# An antibody Fv against a Streptomyces DUF4352 protein

The surface that this antibody covered was a patch of beta strands bordered by loops. The strands offered a mix of polar and hydrophobic side chains, while the loops carried several glutamates, an arginine and an accessible phenylalanine. It belonged to our target, a DUF4352 domain-containing protein from Streptomyces.

The target sequence: MFGLDDTVTYRNEVAVSLSKFTRGRSSSTAAPENTPYLKFTVRVENGGTSTVDTTALSVNCAYGEDGKEGELVIDSERGLKGSPSTRLLAGRSLAVTWACAVPESEKTVQIEVSPDFETETAIFTGDVK

The starting Fv: VH: EVQLVESGGGLVKPGGSLKLSCTASGFNMEFSQMSWVRQTPEKRLEWVAFIAQFLSYQYYPDTVKGRFTISRDNAENTLYLQMSSLKSEDTAIYYCARRGFAPYLYWGLGTTLTVSS VL: DIQMTQSPSSLSASLGGRVTITCKASQDIREQLAWYQHKPGKGPRLLIHYFDKLEPGIPSRFSGSGSGRDYSFSISNLEPEDVATYYCLQSRIRTSFGAGTKLELK

Every complex here was modelled, so both the structures and the binding outcomes were predictions rather than measurements. Residues were numbered sequentially along each chain, without an antibody numbering scheme.

At the start, the heavy chain lay across the strands and reached target Leu72, Ile74 and Phe117, while the light chain met the target's N-terminus and its loop around Glu120. Each candidate added one mutation to the running best, initially this starting design, and was judged against it.

## The heavy-chain loops over the strands

We began with heavy-chain p.Phe101Tyr in CDR-H3, which was predicted to be harmless. The phenylalanine had rested against target Ala62 and Glu112. Tyrosine kept Ala62, traded Glu112 for target Lys68 and Glu69, and hydrogen-bonded to the backbone of target Gly67. Elsewhere, heavy-chain Arg99 lost its hydrogen bond to target Thr121. Gains and losses apparently cancelled, and phenylalanine stayed.

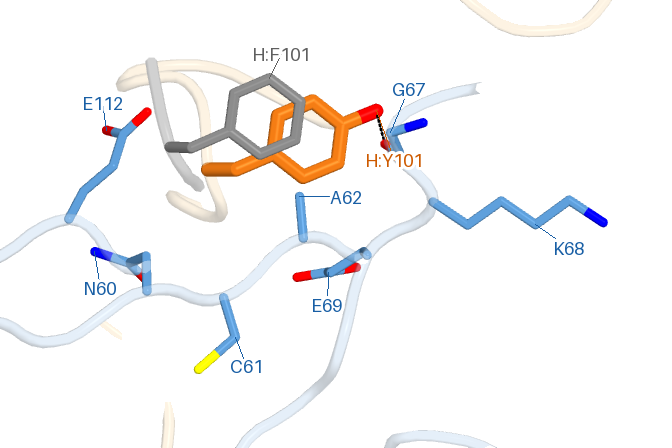
Heavy-chain p.Phe101Tyr, with the old side chain in gray, the new one in orange, and target residues including Ala62, Gly67 and Glu112 in blue. Only one of the repeated predictions is pictured each time, with dashes for its possible hydrogen bonds; only those that persist from model to model count as bonds in the text.

In CDR-H2, heavy-chain p.Phe54Leu was predicted to diminish binding. The ring had covered target Leu72, Ile74 and Gly82, a largely nonpolar patch. With leucine, the modelling gave no reliable arrangement, so there were no new contacts from which to explain the loss. The mutation was dropped.

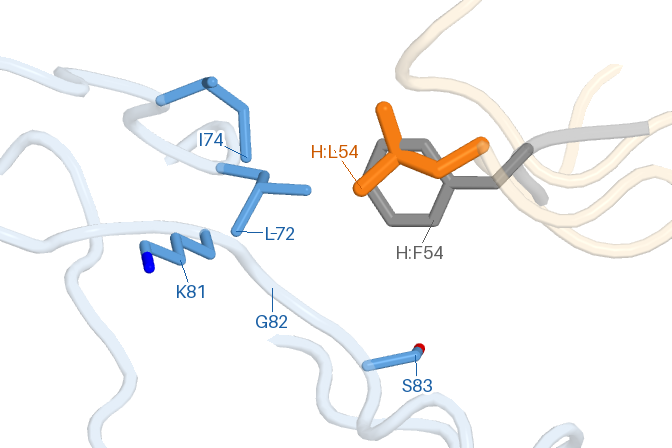
Heavy-chain p.Phe54Leu beside target Leu72, Ile74 and Gly82.

Back in CDR-H3, heavy-chain p.Leu105Phe was predicted to be harmful. Leucine had only grazed target Glu69, and phenylalanine found no lasting partner. Some packing appeared elsewhere, but heavy-chain Arg99 and light-chain Gln32 lost their hydrogen bonds to target Thr121. The ring may have shifted its neighbours while offering little to the nearby carboxylate, and it was not kept.

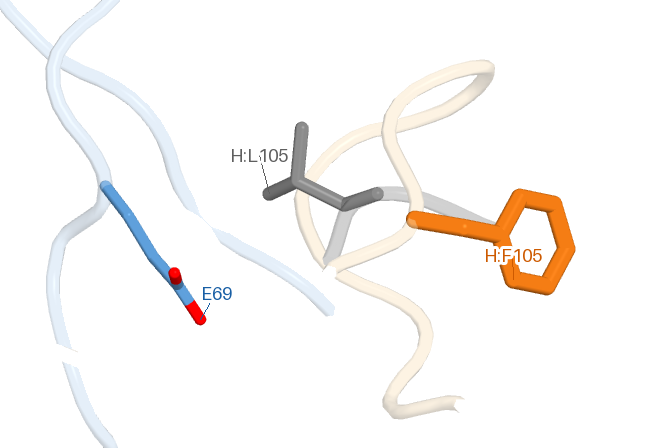
Heavy-chain p.Leu105Phe with target Glu69.

Heavy-chain p.Phe101Arg left predicted binding about the same. Arginine gave up target Glu112 but still lay against target Ala62, and it hydrogen-bonded to the backbone of target Gly67. Its long aliphatic stem could plausibly do part of a ring's job, which suggested that aromaticity was not essential here. The starting design remained the running best.

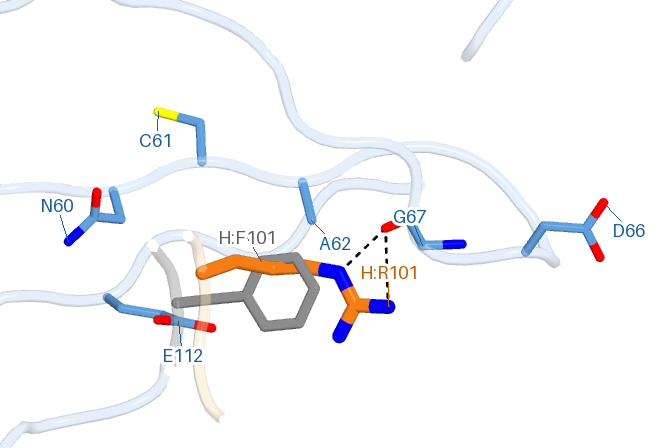
Heavy-chain p.Phe101Arg among target Ala62, Gly67 and Glu112.

## The light-chain loops and the base of CDR-H3

Light-chain p.Arg92Tyr, in CDR-L3, brought a large predicted gain. The arginine had formed a salt bridge with target Glu120, but it had also sat close to the positive charge of target Arg11. Tyrosine kept the packing against Glu120, and the backbone-to-backbone hydrogen bond moved from that residue to target Thr121. Nearby, light-chain Ile93 settled against target Glu120, and light-chain Gln32 against target Ile123.

Relief of charge repulsion, together with closer packing, was a likely explanation. The gain came even though Glu120 also lost its salt bridge to light-chain Arg30, a reminder that an ion pair's worth depends on its surroundings. This candidate became the running best.

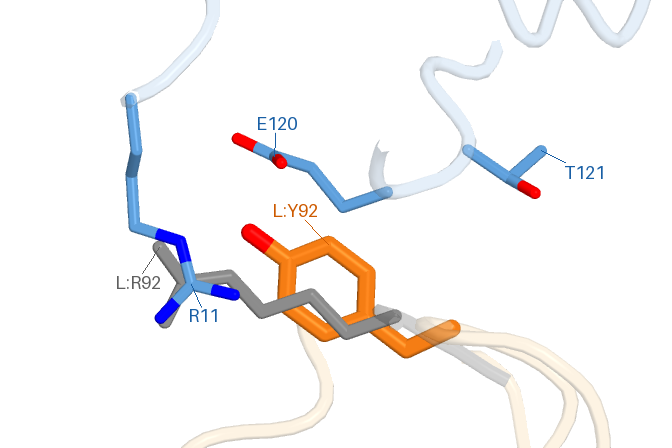
Light-chain p.Arg92Tyr with target Arg11, Glu120 and Thr121.

At the base of CDR-H3, heavy-chain p.Tyr106Asn was predicted to be harmless. Tyrosine had just brushed target Glu69, asparagine made no persistent contact, and the rest of the interface held. The position seemed peripheral, and the running best was unchanged.

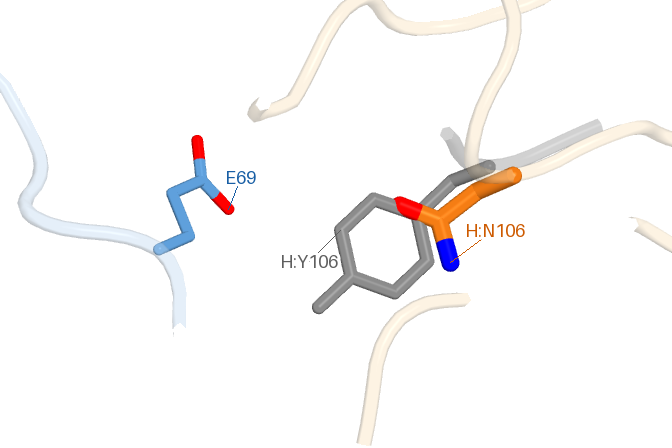
Heavy-chain p.Tyr106Asn with target Glu69.

The candidate carrying light-chain p.Tyr92Asn was predicted to bind more weakly. Its backbone still hydrogen-bonded to target Thr121, but the smaller side chain no longer lay against target Glu120. Light-chain Arg30 regained its salt bridge, while heavy-chain Arg99 lost one with target Glu112. Since asparagine was uncharged too, tyrosine probably contributed through its broad ring as well as its neutrality. Tyrosine was retained.

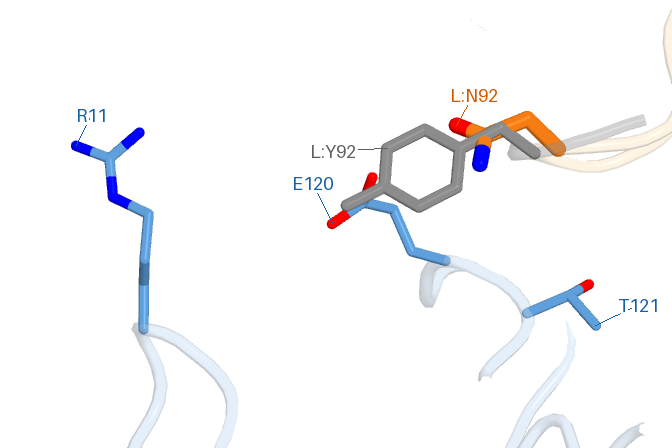
Light-chain p.Tyr92Asn with target Arg11, Glu120 and Thr121.

Next door, light-chain p.Ile93Val made no appreciable difference to predicted binding. Both branched side chains leaned on target Glu120, so isoleucine's extra carbon appeared dispensable. Hydrogen bonds gained by the heavy chain, to target Asp53 and the backbone of target Leu57, brought no net advantage, and isoleucine stayed.

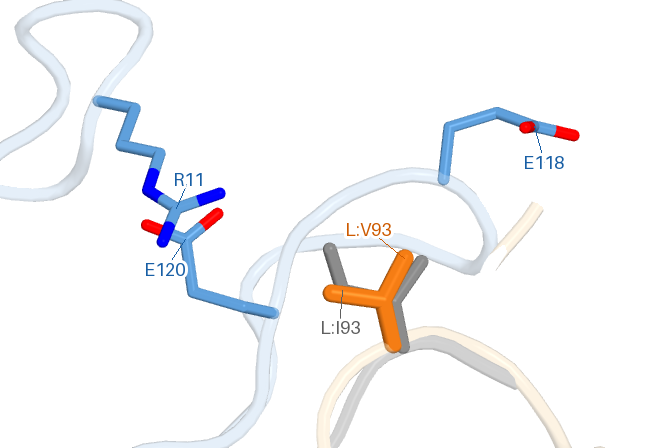
Light-chain p.Ile93Val near target Arg11, Glu118 and Glu120.

In CDR-L1, light-chain p.Gln27Trp was predicted to be neutral. Neither residue engaged the target consistently, although light-chain Tyr92 now touched and hydrogen-bonded to target Arg11. A large ring with nothing to lie against presumably had little to add, and it was not carried forward.

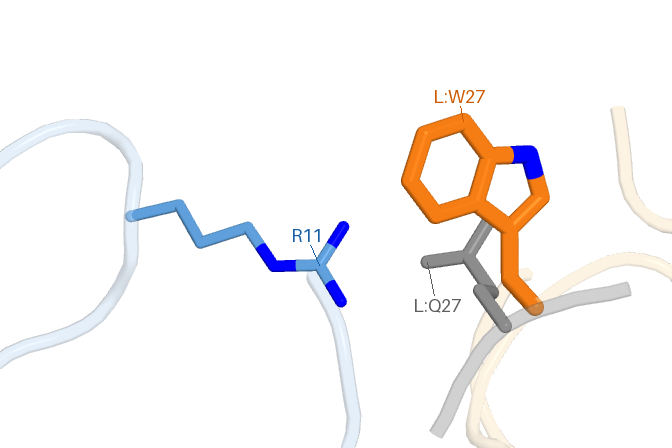
Light-chain p.Gln27Trp with target Arg11.

## CDR-H2 and the edge of CDR-L1

Heavy-chain p.Ala52Lys, in CDR-H2, was predicted to boost binding. Alanine had made no regular contact, whereas lysine reached target Ala56 and hydrogen-bonded to the backbone of target Leu57. Heavy-chain Gln33 also gained a hydrogen bond to target Asn60, and heavy-chain Phe101 spread onto target Asn60 and Cys61.

Lysine formed no salt bridge here. Its value probably lay in its length and in an amino group suited to backbone carbonyls at the end of a short helical turn. It joined light-chain Tyr92 in the running best.

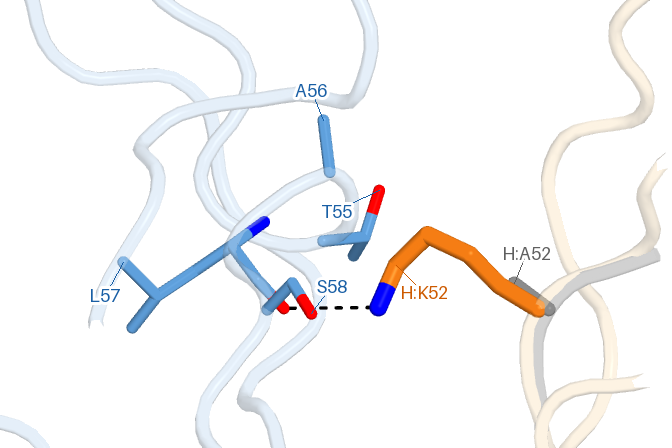
Heavy-chain p.Ala52Lys beside target Thr55, Ala56, Leu57 and Ser58.

Close by, heavy-chain p.Phe50Trp was predicted to destabilize the complex. Either ring met target Phe117, but with tryptophan present, heavy-chain Lys52 lost its packing against target Ala56. The larger indole may have crowded the lysine without finding a new partner of its own. Phenylalanine was kept.

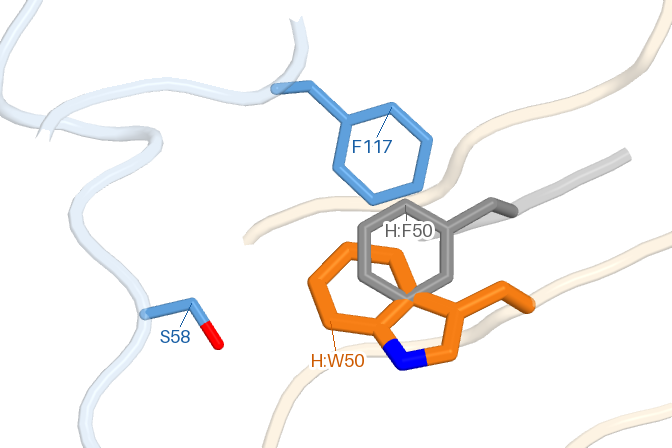
Heavy-chain p.Phe50Trp with target Ser58 and Phe117.

Light-chain p.Arg30Lys, in CDR-L1, was predicted to be harmless. By now the arginine only skimmed target Phe2, and lysine held no stable contact. The swap preserved the charge at a lightly engaged position, and the running best stood.

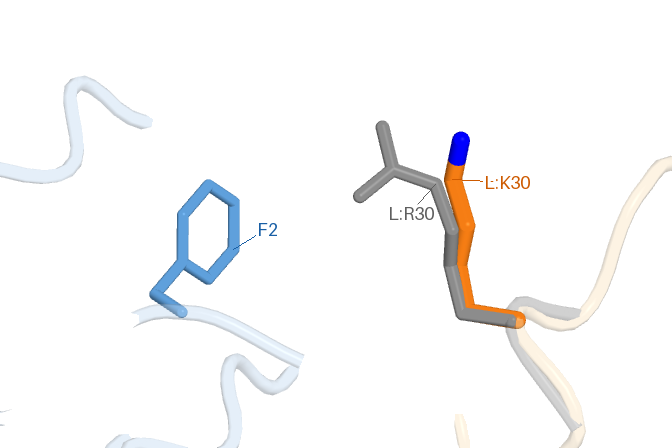
Light-chain p.Arg30Lys with target Phe2.

## The target's acidic loop and the adjoining hydrophobic patch

Heavy-chain p.Leu105Arg was predicted to be helpful. In the running best, leucine had no sustained contact with the target. Arginine formed a salt bridge with target Glu69 and a hydrogen bond to the backbone of target Gly67, while heavy-chain Tyr57 gained packing against target Phe117. Set beside the earlier phenylalanine at this position, the result suggested that the acidic loop rewarded reach and positive charge more than bulk. This candidate became the running best.

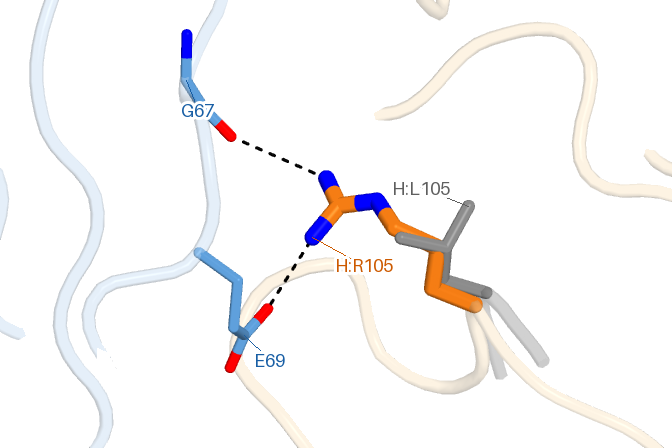
Heavy-chain p.Leu105Arg with target Gly67 and Glu69.

Heavy-chain p.Phe54Gly left predicted binding essentially unchanged. Removing the ring erased its contacts with target Leu72, Ile74 and Gly82, so that packing apparently mattered less than it looked. Loss of the ring alone was therefore a poor explanation for the earlier leucine result, although that mutation had been made in a different background. The contacts did not resolve the difference, and phenylalanine stayed.

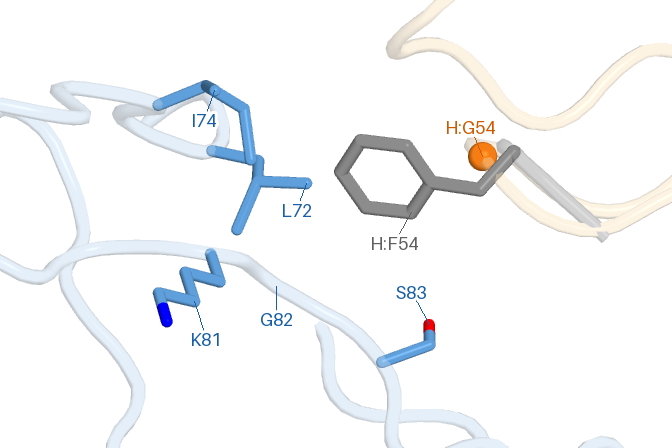
Heavy-chain p.Phe54Gly beside target Leu72, Ile74 and Gly82.

## CDR-H3 and CDR-L3

Heavy-chain p.Phe101Gly produced a predicted loss. The ring had by now nestled among target Asn60, Cys61, Ala62, Gln110, Glu112 and Ile123, and the residue's backbone hydrogen-bonded to target Glu69. Glycine managed only glancing contacts, and heavy-chain Arg105 lost its salt bridge to Glu69, which paired with heavy-chain Arg98 instead. Given the earlier tolerance of tyrosine and arginine, this position seemed to need a large side chain to cover the strands. Glycine was rejected.

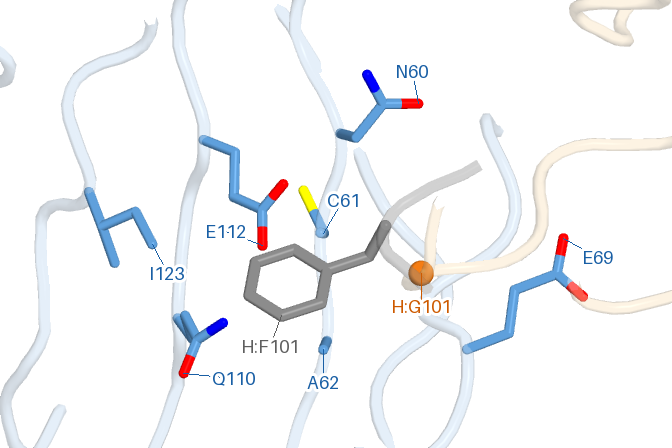
Heavy-chain p.Phe101Gly among target Asn60, Ala62, Gln110, Glu112 and Ile123.

Light-chain p.Ser91Leu, in CDR-L3, was predicted to diminish binding sharply. Serine had scarcely reached target Thr121, and leucine hydrogen-bonded to it only through its own backbone. Farther away, heavy-chain Gln33, Gln53 and Tyr57 lost contacts with target Asn60, Leu72 and Phe117 respectively, with Tyr57 turning to target Asp53. The added bulk may have altered how the two chains sat together on the target, though the local contacts did not show this. Serine stayed.

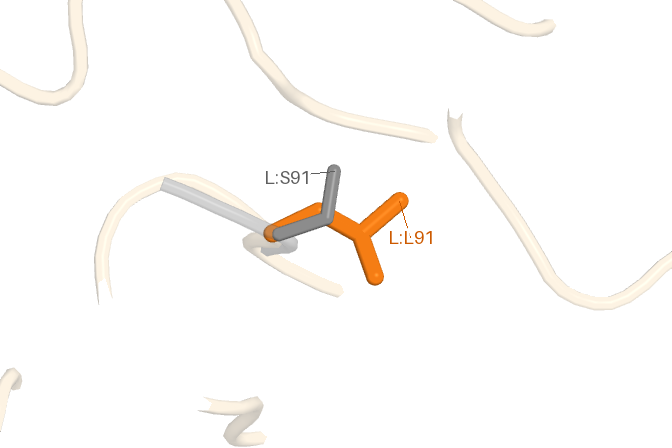
Light-chain p.Ser91Leu, with no target residue near enough to be drawn.

In CDR-H3, heavy-chain p.Gly100Thr was predicted to be harmful. Both residues made only faint contact with target Asn60 and Glu69. However, neighbouring heavy-chain Phe101 lost its packing against target Asn60 and Cys61, along with its backbone hydrogen bond to target Glu69. Glycine probably allowed a close approach or a backbone shape that branched threonine could not, and it was retained.

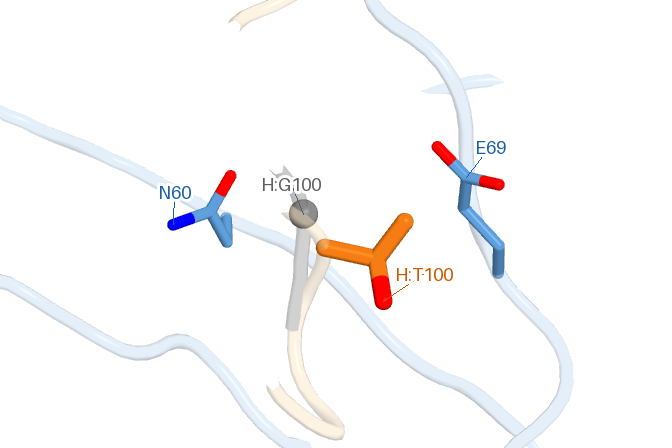
Heavy-chain p.Gly100Thr with target Asn60 and Glu69.

## The whole interface

The best design overall combined light-chain p.Arg92Tyr with heavy-chain p.Ala52Lys/p.Leu105Arg. It was predicted to bind far more tightly than the starting Fv, and its interface was modelled with confidence.

The final Fv: VH: EVQLVESGGGLVKPGGSLKLSCTASGFNMEFSQMSWVRQTPEKRLEWVAFIKQFLSYQYYPDTVKGRFTISRDNAENTLYLQMSSLKSEDTAIYYCARRGFAPYRYWGLGTTLTVSS VL: DIQMTQSPSSLSASLGGRVTITCKASQDIREQLAWYQHKPGKGPRLLIHYFDKLEPGIPSRFSGSGSGRDYSFSISNLEPEDVATYYCLQSYIRTSFGAGTKLELK

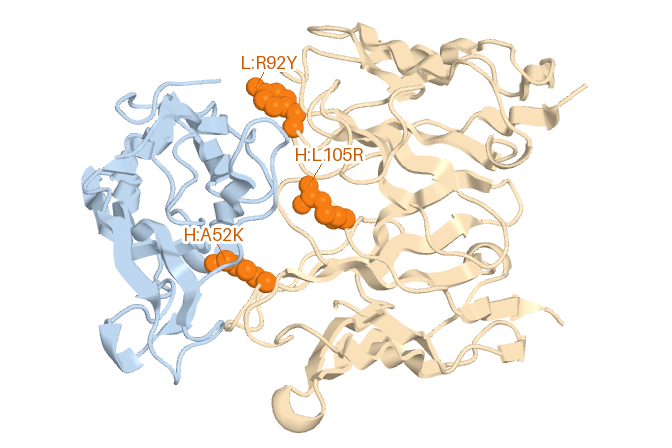
The whole final complex, with the target in pale blue, the binder in pale orange, and side chains that differ from the start as orange spheres.

So what did this target want from a binder? Over the strands, the predictions favored a large side chain at heavy-chain position 101, with glycine before it. They favored long, positive hydrogen-bond donors at heavy-chain positions 52 and 105: lysine for the backbone of target Thr55 and Leu57, and arginine for target Gly67 and Glu69. At light-chain position 92, they preferred an uncharged aromatic residue that could lie against target Glu120 without repelling target Arg11.

Around these, heavy-chain Phe50, Tyr57 and Tyr59 gathered on target Phe117. Heavy-chain Arg98 and Arg99 and light-chain Arg94 paired with target Glu71, Glu112 and Glu118 respectively, although no mutation tested those arginines.

The predictions disfavored extra bulk at heavy-chain positions 50 and 100, and especially at light-chain position 91. They also argued against shrinking heavy-chain Phe101 or light-chain Tyr92, against phenylalanine at heavy-chain position 105, and against leucine at heavy-chain position 54. Larger side chains were predicted to help where they reached a chemically suitable partner and left their neighbours well seated.